# Nanobody variants against an archaeal thioredoxin domain-containing protein

The target is a thioredoxin domain-containing protein from Archaea: MYDGTDQGYPKILFFSSTHCGPCAPIAEVLKRINFSMFGKKLRIEKISIDIDENRELTQKYQITSVPTLIIADKRLSVNITEEEIIDAVLYAFISSVKI

The starting nanobody, numbered sequentially along its chain: EVQLVESGGGLVQPGGSLRLSCAASGFTSRYHHDYWVRQAPGKGLEWVATIISLTGSTYYVDSVKGRFTISRDNAKKSLYLQMNSLRAEDTAVYYCARLSLEPSSSGLTFEPVIYRGQGTLVTVSS

The predicted pose of the binder on its target:
Amino acid sequence: MYDGTDQGYPKILFFSSTHCGPCAPIAEVLKRINFSMFGKKLRIEKISIDIDENRELTQKYQITSVPTLIIADKRLSVNITEEEIIDAVLYAFISSVKI
Amino acid sequence: EVQLVESGGGLVQPGGSLRLSCAASGFTSRYHHDYWVRQAPGKGLEWVATIISLTGSTYYVDSVKGRFTISRDNAKKSLYLQMNSLRAEDTAVYYCARLSLEPSSSGLTFEPVIYRGQGTLVTVSS
């Protein structure tokens, strides 16, 4: 649950790959809403599934497609909309689930 | 000008039902969600249930799943918590709350603001 501090802002895991056409629009939405709505305080971690160092994390979250967003206990994939992202972030402010 | 006002608390026997209401007024932001939190005697706040403004999706803490239902009436600007099969451990002060994204003082960004009502006491006792 949000604690009133900058560290209480939600973290977002953004799973992507080097050759992912639909990933670019999602990256743009994340940047824009972070700037315009959240004061750059969202902690967005871009995780490339192409990199061996990310294999454990990709397997932990059972990522089968990109783009995939993990926000608290919410998983967004396939036709991700800006509205869905904003709702998941708002939910994450009150969720006890941390990533 | 902004208000959340709870009602509907009271004394009920185990296994009984109670419906809490929350009237919201003065709010203008479309980016929010409404939720219920509770505080049992001598304990901290526990999140109970949430309804998302944009999607209408609902979420519950595991201990109330299947017994409690959160709902909204947008025309009446009201939030409800239907509580069934009540147990002694549900005894608490229940607060209606809203997390709203509000324009910052600079107007360039939004900031999360939490509003909470005064609370309504629910006592579940034989």
């Amino acid at each position: 649950m949000y604690d009133g501090t900058d560290q209480g802002y939600p973290k977002i895991l953004f799973f992507s790959s080097t050759h992912c056409g639909p990933c670019a629009p999602i990256a743009e939405v994340l940047k824009r809403i972070n700037f315009s709505m959240f004061g750059k305080k969202l902690r967005i971690e871009k995780i490339s599934i192409d990199i061996d160092e990310n294999r454990e994390l990709t397997q932990k979250y059972q990522i089968t497609s990109v783009p995939t967003l993990i926000i608290a206990d919410k998983r967004l994939s396939v036709n991700i909309t800006e509205e869905e992202i904003i709702d998941a972030v708002l939910y994450a402010f009150i969720s006890s689930v941390k990533i | 000008e902004v208000q959340l006002v709870e009602s509907g608390g009271g004394l009920v026997q185990p296994g009984g039902s109670l419906r809490l209401s929350c009237a919201a007024s003065g709010f203008t932001s479309r980016y929010h969600h409404d939720y219920w939190v509770r505080q049992a005697p001598g304990k901290g706040l526990e999140w109970v249930a949430t309804i998302i403004s944009l999607t209408g999706s609902t979420y519950y803490v595991d201990s109330v799943k299947g017994r409690f239902t959160i709902s909204r009436d947008n025309a009446k600007k009201s939030l409800y918590l239907q509580m069934n099969s009540l147990r002694a451990e549900d005894t608490a002060v229940y607060y209606c709350a809203r997390l709203s994204l509000e324009p910052s003082s600079s107007g360039l960004t939004f900031e999360p603001v939490i509003y909470r009502g005064q609370g309504t006491l629910v006592t579940v006792s034989s």

Every structure and binding verdict here is a computed prediction, not a measurement.

Mutant 1. Would p.Ile52Thr, in CDR2, be worth keeping? Prediction: yes, binding improves greatly, and this becomes the working design. Ile52 rests against the target's helical Asp87 with nothing polar to offer its carboxylate. Threonine keeps the contact and adds a hydrogen bond, which probably explains the gain. Binder His33 also trades its hydrogen bond to the target's Leu90 backbone for bonds to the Asp87 and Tyr91 backbones.

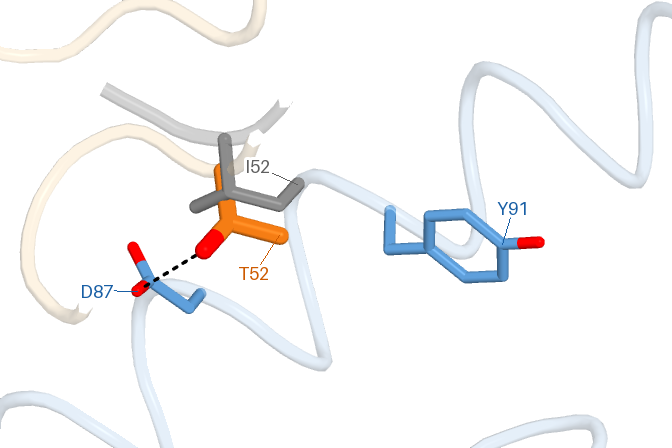
The p.Ile52Thr change beside target Asp87 and Tyr91, with the old side chain gray, the new one orange and target residues blue. Only one of the repeated predictions is pictured each time, with dashes for its possible hydrogen bonds; the description keeps to bonds found in a majority of the models.

Mutant 2. Does p.Tyr31Pro/p.Leu101Asn, in CDR1 and CDR3, raise, lower or preserve binding? Prediction: it lowers it sharply. Tyr31 lies against target Met37 and Ile86, and Leu101 against Met37, Phe38 and Leu90. Neither replacement holds a lasting contact, and the nanobody shifts on the target. Lost hydrophobic packing is the likely cause, though the two changes cannot be judged separately.

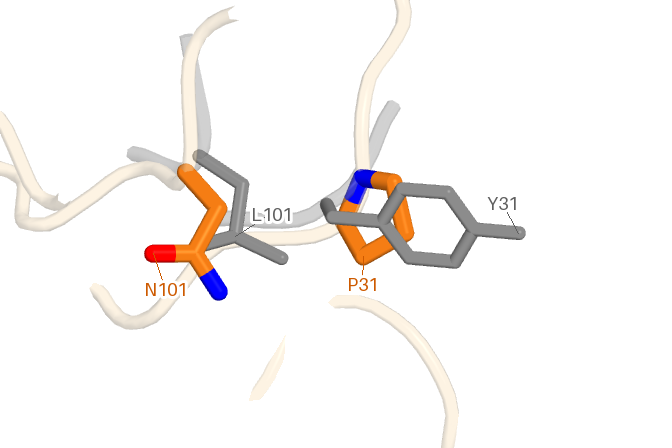
The p.Tyr31Pro/p.Leu101Asn changes, with the previous binder laid onto the new pose and no target residue near enough to draw.

Mutant 3. Where does p.Thr50Asn/p.Thr52Val, both in CDR2, stand against the working design? Prediction: far behind. Beforehand, Thr50 touches target Tyr91 and Thr52 hydrogen-bonds to Asp87. Valine lacks the hydroxyl for that bond, which may contribute, but the mutant cannot be placed reliably on the target, so its contacts are unknown.

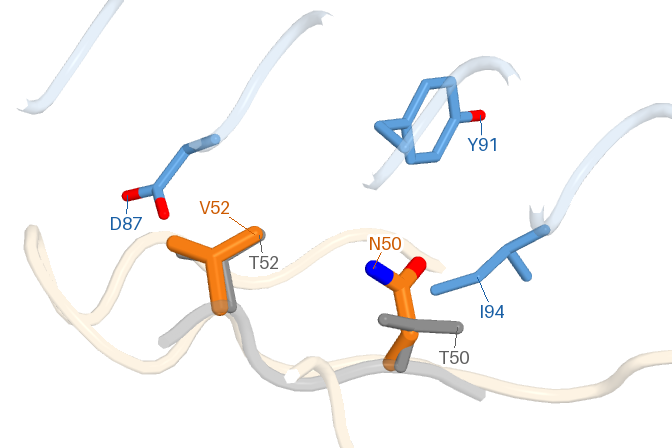
The p.Thr50Asn/p.Thr52Val changes with target Asp87, Tyr91 and Ile94.

Mutant 4. Is p.Thr109Tyr/p.Ile114Asp, in CDR3, worth adopting? Prediction: yes, binding improves, and both changes join the working design. Ile114 only grazes target Val97, whereas Asp114 settles against Met1 and Tyr2 and hydrogen-bonds to the Tyr2 backbone. Tyr109 gives up threonine's bond to the target's Gly39 backbone but touches both Gly39 and Met37, while binder Phe110 gains a backbone-to-backbone bond with Met37. Either change could be responsible.

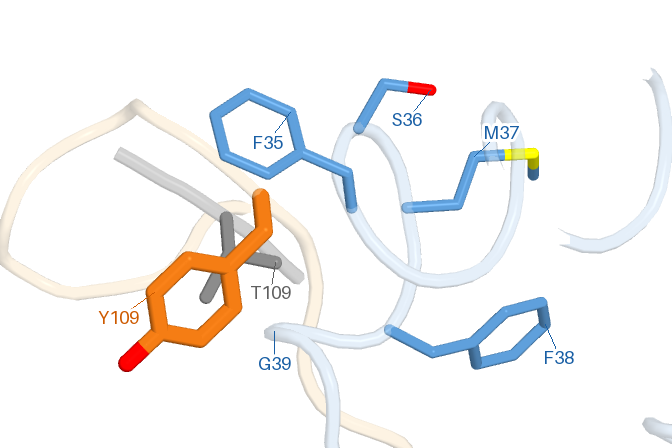
The p.Thr109Tyr change beside the target stretch from Phe35 to Gly39.

Mutant 5. Does p.Leu99Val, in CDR3, strengthen binding, weaken it or leave it alone? Prediction: it weakens it. Leu99 spans a hydrophobic patch formed by target Tyr2, Leu90, Phe93 and Ile94. Valine, one carbon shorter, reaches only Leu90 and Ile94. A new salt bridge between binder Glu111 and target Lys41 apparently cannot make up for the lost reach.

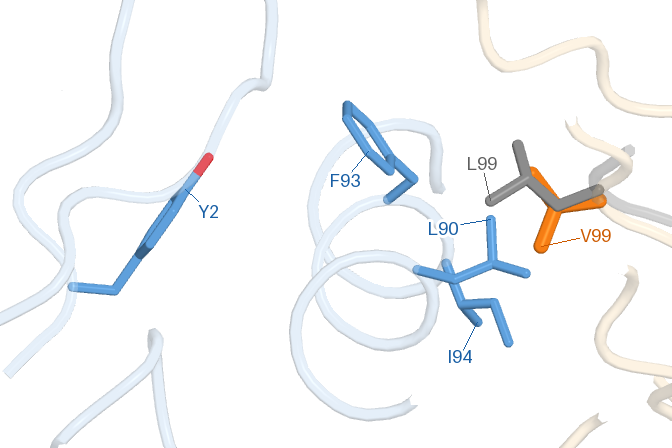
The p.Leu99Val change with target Tyr2, Leu90, Phe93 and Ile94.

Mutant 6. How does p.Leu101Trp/p.Pro112Ile, also in CDR3, compare with the working design? Prediction: it falls far behind. Leu101 fits against target Phe38 and Leu90, and Pro112 against the rings of Tyr2, Tyr9 and Phe93. Tryptophan may be too bulky, or the loop may need proline's rigidity, but the modelled complex is too uncertain to tell.

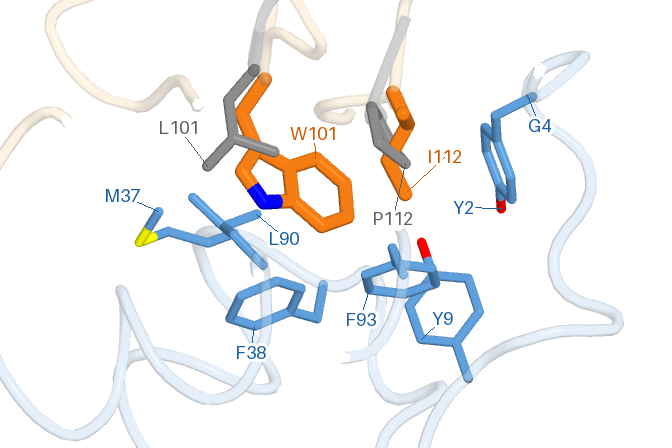
The p.Leu101Trp/p.Pro112Ile changes amid target residues including Tyr2, Tyr9, Phe38, Leu90 and Phe93.

Mutant 7. Would p.Thr55Asn, in CDR2, deserve a place? Prediction: no, binding declines steeply. Thr55 nestles against target Glu83 and Glu84 and hydrogen-bonds to Asp87 through its backbone and side chain. Asparagine keeps the bonding but loses the packing, suggesting that threonine's compact, branched shape matters here. A new salt bridge from binder Arg30 to target Glu83 does not rescue the mutant.

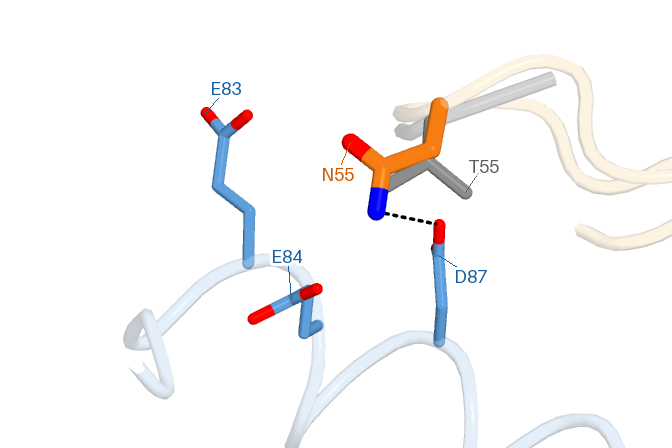
The p.Thr55Asn change with target Glu83, Glu84 and Asp87.

Mutant 8. Does binding rise, fall or hold with p.Thr55Tyr/p.Pro112Met? Prediction: it falls a long way. Tyr55 touches and hydrogen-bonds to target Glu84 but lets go of Glu83 and Asp87, and binder Thr52 loses Asp87 too. Met112 keeps proline's aromatic partners. This points toward a large ring disrupting CDR2, though a cost from replacing proline cannot be excluded.

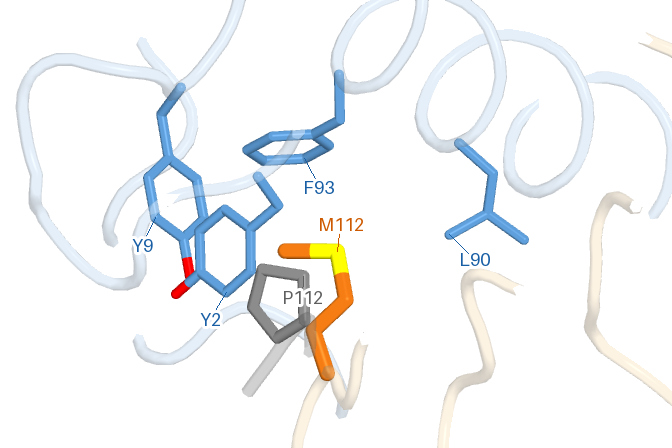
The p.Pro112Met change with target Tyr2, Tyr9, Leu90 and Phe93.

Mutant 9. Where does p.His32Tyr/p.His33Leu, in CDR1, place relative to the working design? Prediction: ahead, so both changes are carried forward. Leu33 gives up histidine's hydrogen bonds to the target's Asp87 and Tyr91 backbones, keeps its contact with Leu90 and Tyr91, and adds Ile94. A nonpolar side chain plausibly suits this greasy helix face. Binder position 32 only brushes Leu90 either way, but neither change is tested alone.

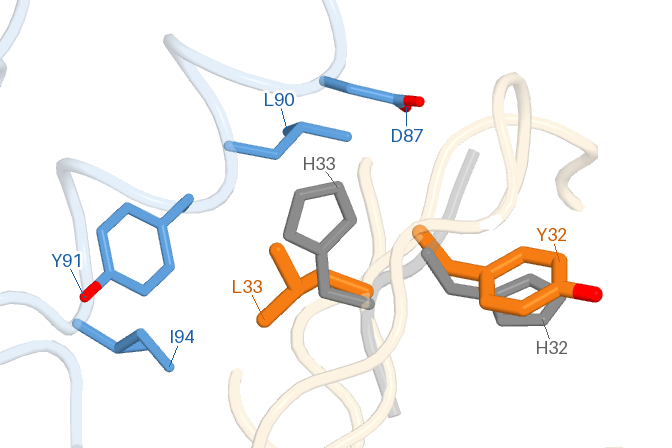
The p.His32Tyr/p.His33Leu changes with target Asp87, Leu90, Tyr91 and Ile94.

Mutant 10. Would p.Leu33Tyr/p.Asp114Met be worth retaining? Prediction: no, binding declines greatly. Tyr33 keeps leucine's partners and adds contact with target Asp87, including a hydrogen bond to its backbone. Met114, however, loses aspartate's bond to the target's Tyr2 backbone and scarcely meets Met1 or Tyr2. Binder Tyr35 and Leu99 also lose hold of that N-terminus. Its release may explain the drop, as might crowding by the larger Tyr33.

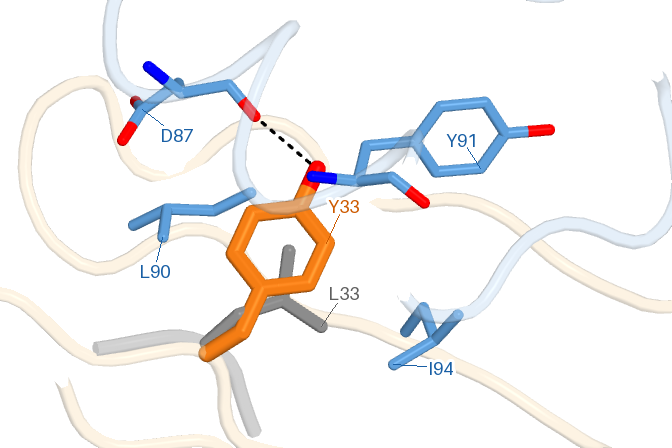
The p.Leu33Tyr change with target Asp87, Leu90, Tyr91 and Ile94.

Mutant 11. Does p.Tyr32Ser/p.Thr55Val raise, lower or preserve binding? Prediction: it roughly preserves it, and the working design stays as it is. Ser32, like tyrosine, only skims target Leu90. Val55 loses the side-chain bond to target Asp87 but retains the backbone bond and the packing against Glu83 and Glu84. Taken with p.Thr55Asn, this suggests that shape matters more than the hydroxyl at position 55.

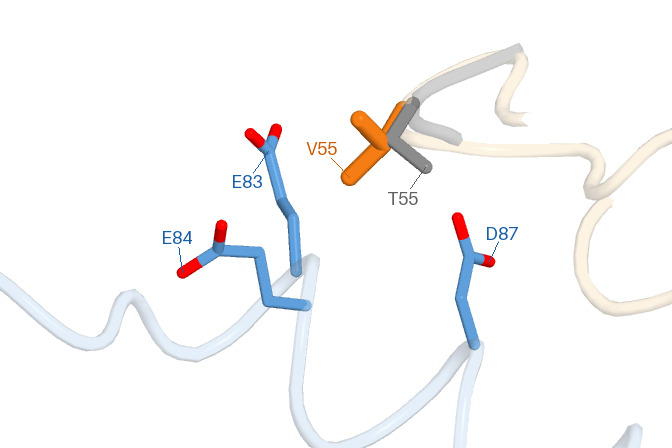
The p.Thr55Val change with target Glu83, Glu84 and Asp87.

Mutant 12. Is p.Ala97Tyr, at the base of CDR3, worth taking up? Prediction: not especially; binding barely changes, so alanine stays. Tyrosine leans on target Met1, which alanine hardly reaches. Met1 also gains contact with binder Val37 and Leu45 while losing Asp114 and Arg116, so it seems merely to exchange partners.

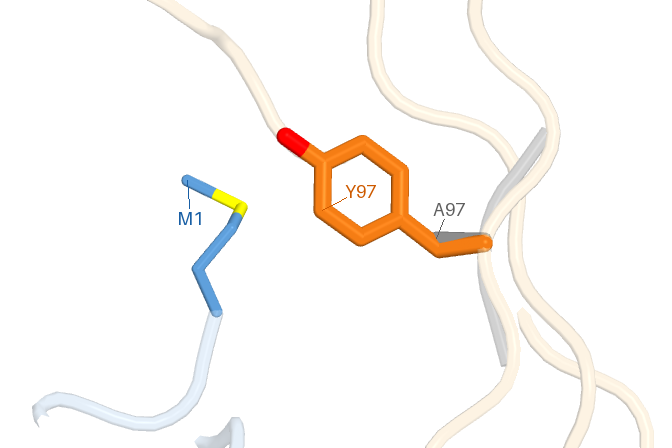
The p.Ala97Tyr change beside target Met1.

Mutant 13. What does p.Tyr35Phe, in CDR1, do to binding? Prediction: it lowers it. Both rings sit against target Met1 and Ile94, and the only contact lost is between the binder's framework Arg116 and Met1. The hydroxyl may help organize its neighbors, but the contacts do not clearly explain the decline.

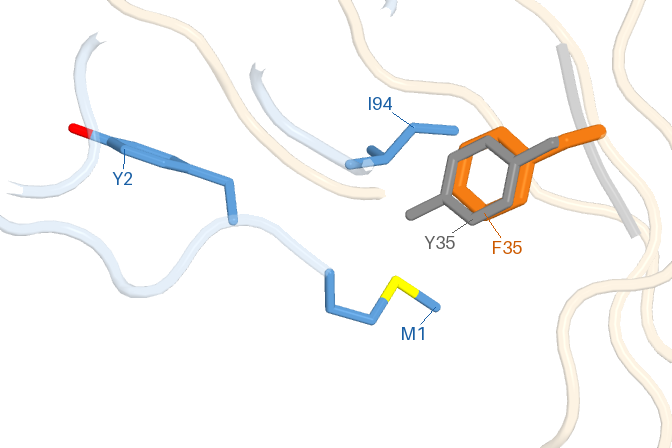
The p.Tyr35Phe change with target Met1, Tyr2 and Ile94.

Mutant 14. Is p.Leu99Lys/p.Asp114Ser ahead of, behind or level with the working design? Prediction: far behind. Lys99 keeps target Phe93 and Ile94 but loses Tyr2 and Leu90, and it brings a charge into a nonpolar patch. The shorter Ser114 has none of aspartate's hold on target Met1 and Tyr2. Both changes plausibly hurt.

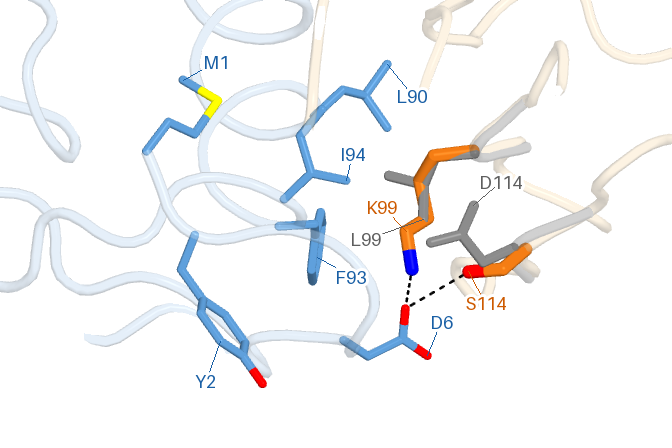
The p.Leu99Lys/p.Asp114Ser changes with target Met1, Tyr2, Asp6, Leu90, Phe93 and Ile94.

Mutant 15. Would adopting p.Ser53Phe/p.Leu99Ala pay off? Prediction: no, binding drops sharply. In CDR2, position 53 makes only glancing contact with target Asp87 before and after. Ala99 abandons Tyr2, Leu90 and Phe93 on the target and hardly reaches Ile94, while binder Asp114 loses its bond to the Tyr2 backbone. A gap at position 99 would agree with the valine result, although Phe53 may share the blame.

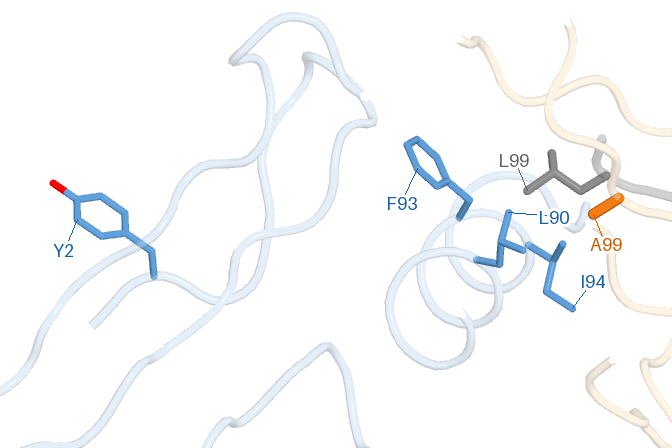
The p.Leu99Ala change with target Tyr2, Leu90, Phe93 and Ile94.

Mutant 16. Does p.Tyr32Leu/p.Leu99Phe increase, reduce or maintain binding? Prediction: it reduces it greatly. Position 32 still just brushes target Leu90, and Phe99 meets Tyr2, Leu90, Phe93 and Ile94 as leucine does, so the contacts offer no explanation. The rigid ring may fit less comfortably, or Leu32 may disturb CDR1.

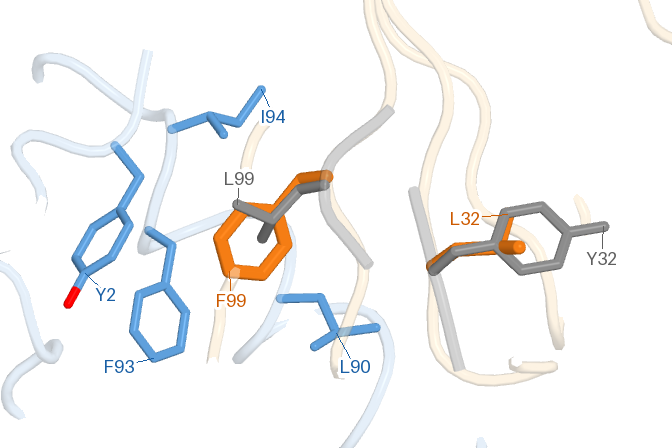
The p.Tyr32Leu/p.Leu99Phe changes with target Tyr2, Leu90, Phe93 and Ile94.

The best design overall is mutant 9, carrying p.His32Tyr/p.His33Leu/p.Ile52Thr/p.Thr109Tyr/p.Ile114Asp. It has a confidently modelled interface and is predicted to bind far better than the start.

Its sequence: EVQLVESGGGLVQPGGSLRLSCAASGFTSRYYLDYWVRQAPGKGLEWVATITSLTGSTYYVDSVKGRFTISRDNAKKSLYLQMNSLRAEDTAVYYCARLSLEPSSSGLYFEPVDYRGQGTLVTVSS

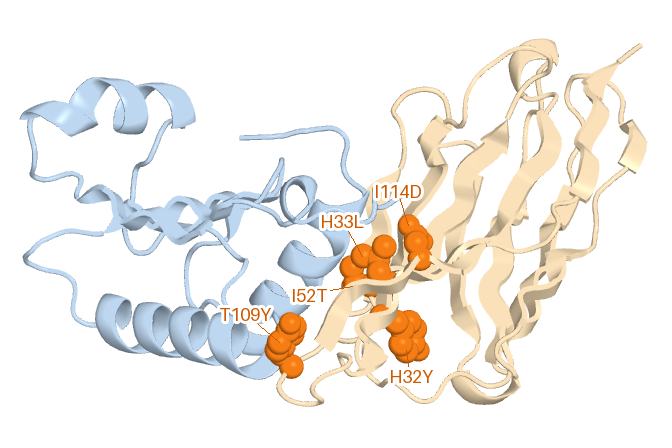
The final complex, with the target pale blue, the binder pale orange and side chains that differ from the start as orange spheres.

The predictions favor a binder that covers the target's hydrophobic helix face, from Leu90 to Ile94, with well-fitted nonpolar side chains, notably leucine at binder positions 33, 99 and 101. Around these, binder Tyr31, Tyr35 and Pro112 extend the packing, and the Phe110 backbone pairs with target Met37. They also favor short polar side chains where hydrogen bonds are available: Thr52 for target Asp87, and Asp114 for the target's Tyr2 backbone. Binder position 55 appears to need a small branched residue, threonine or valine.

On the binder, the predictions argue against shortening Leu99, removing the Tyr35 hydroxyl, and placing isoleucine at 52 or asparagine at 55. With less certainty, because the changes come in pairs, they disfavor a charge or ring at 99, a bulky residue at 55, and the replacements tried for Tyr31, Leu101, Pro112 and Asp114.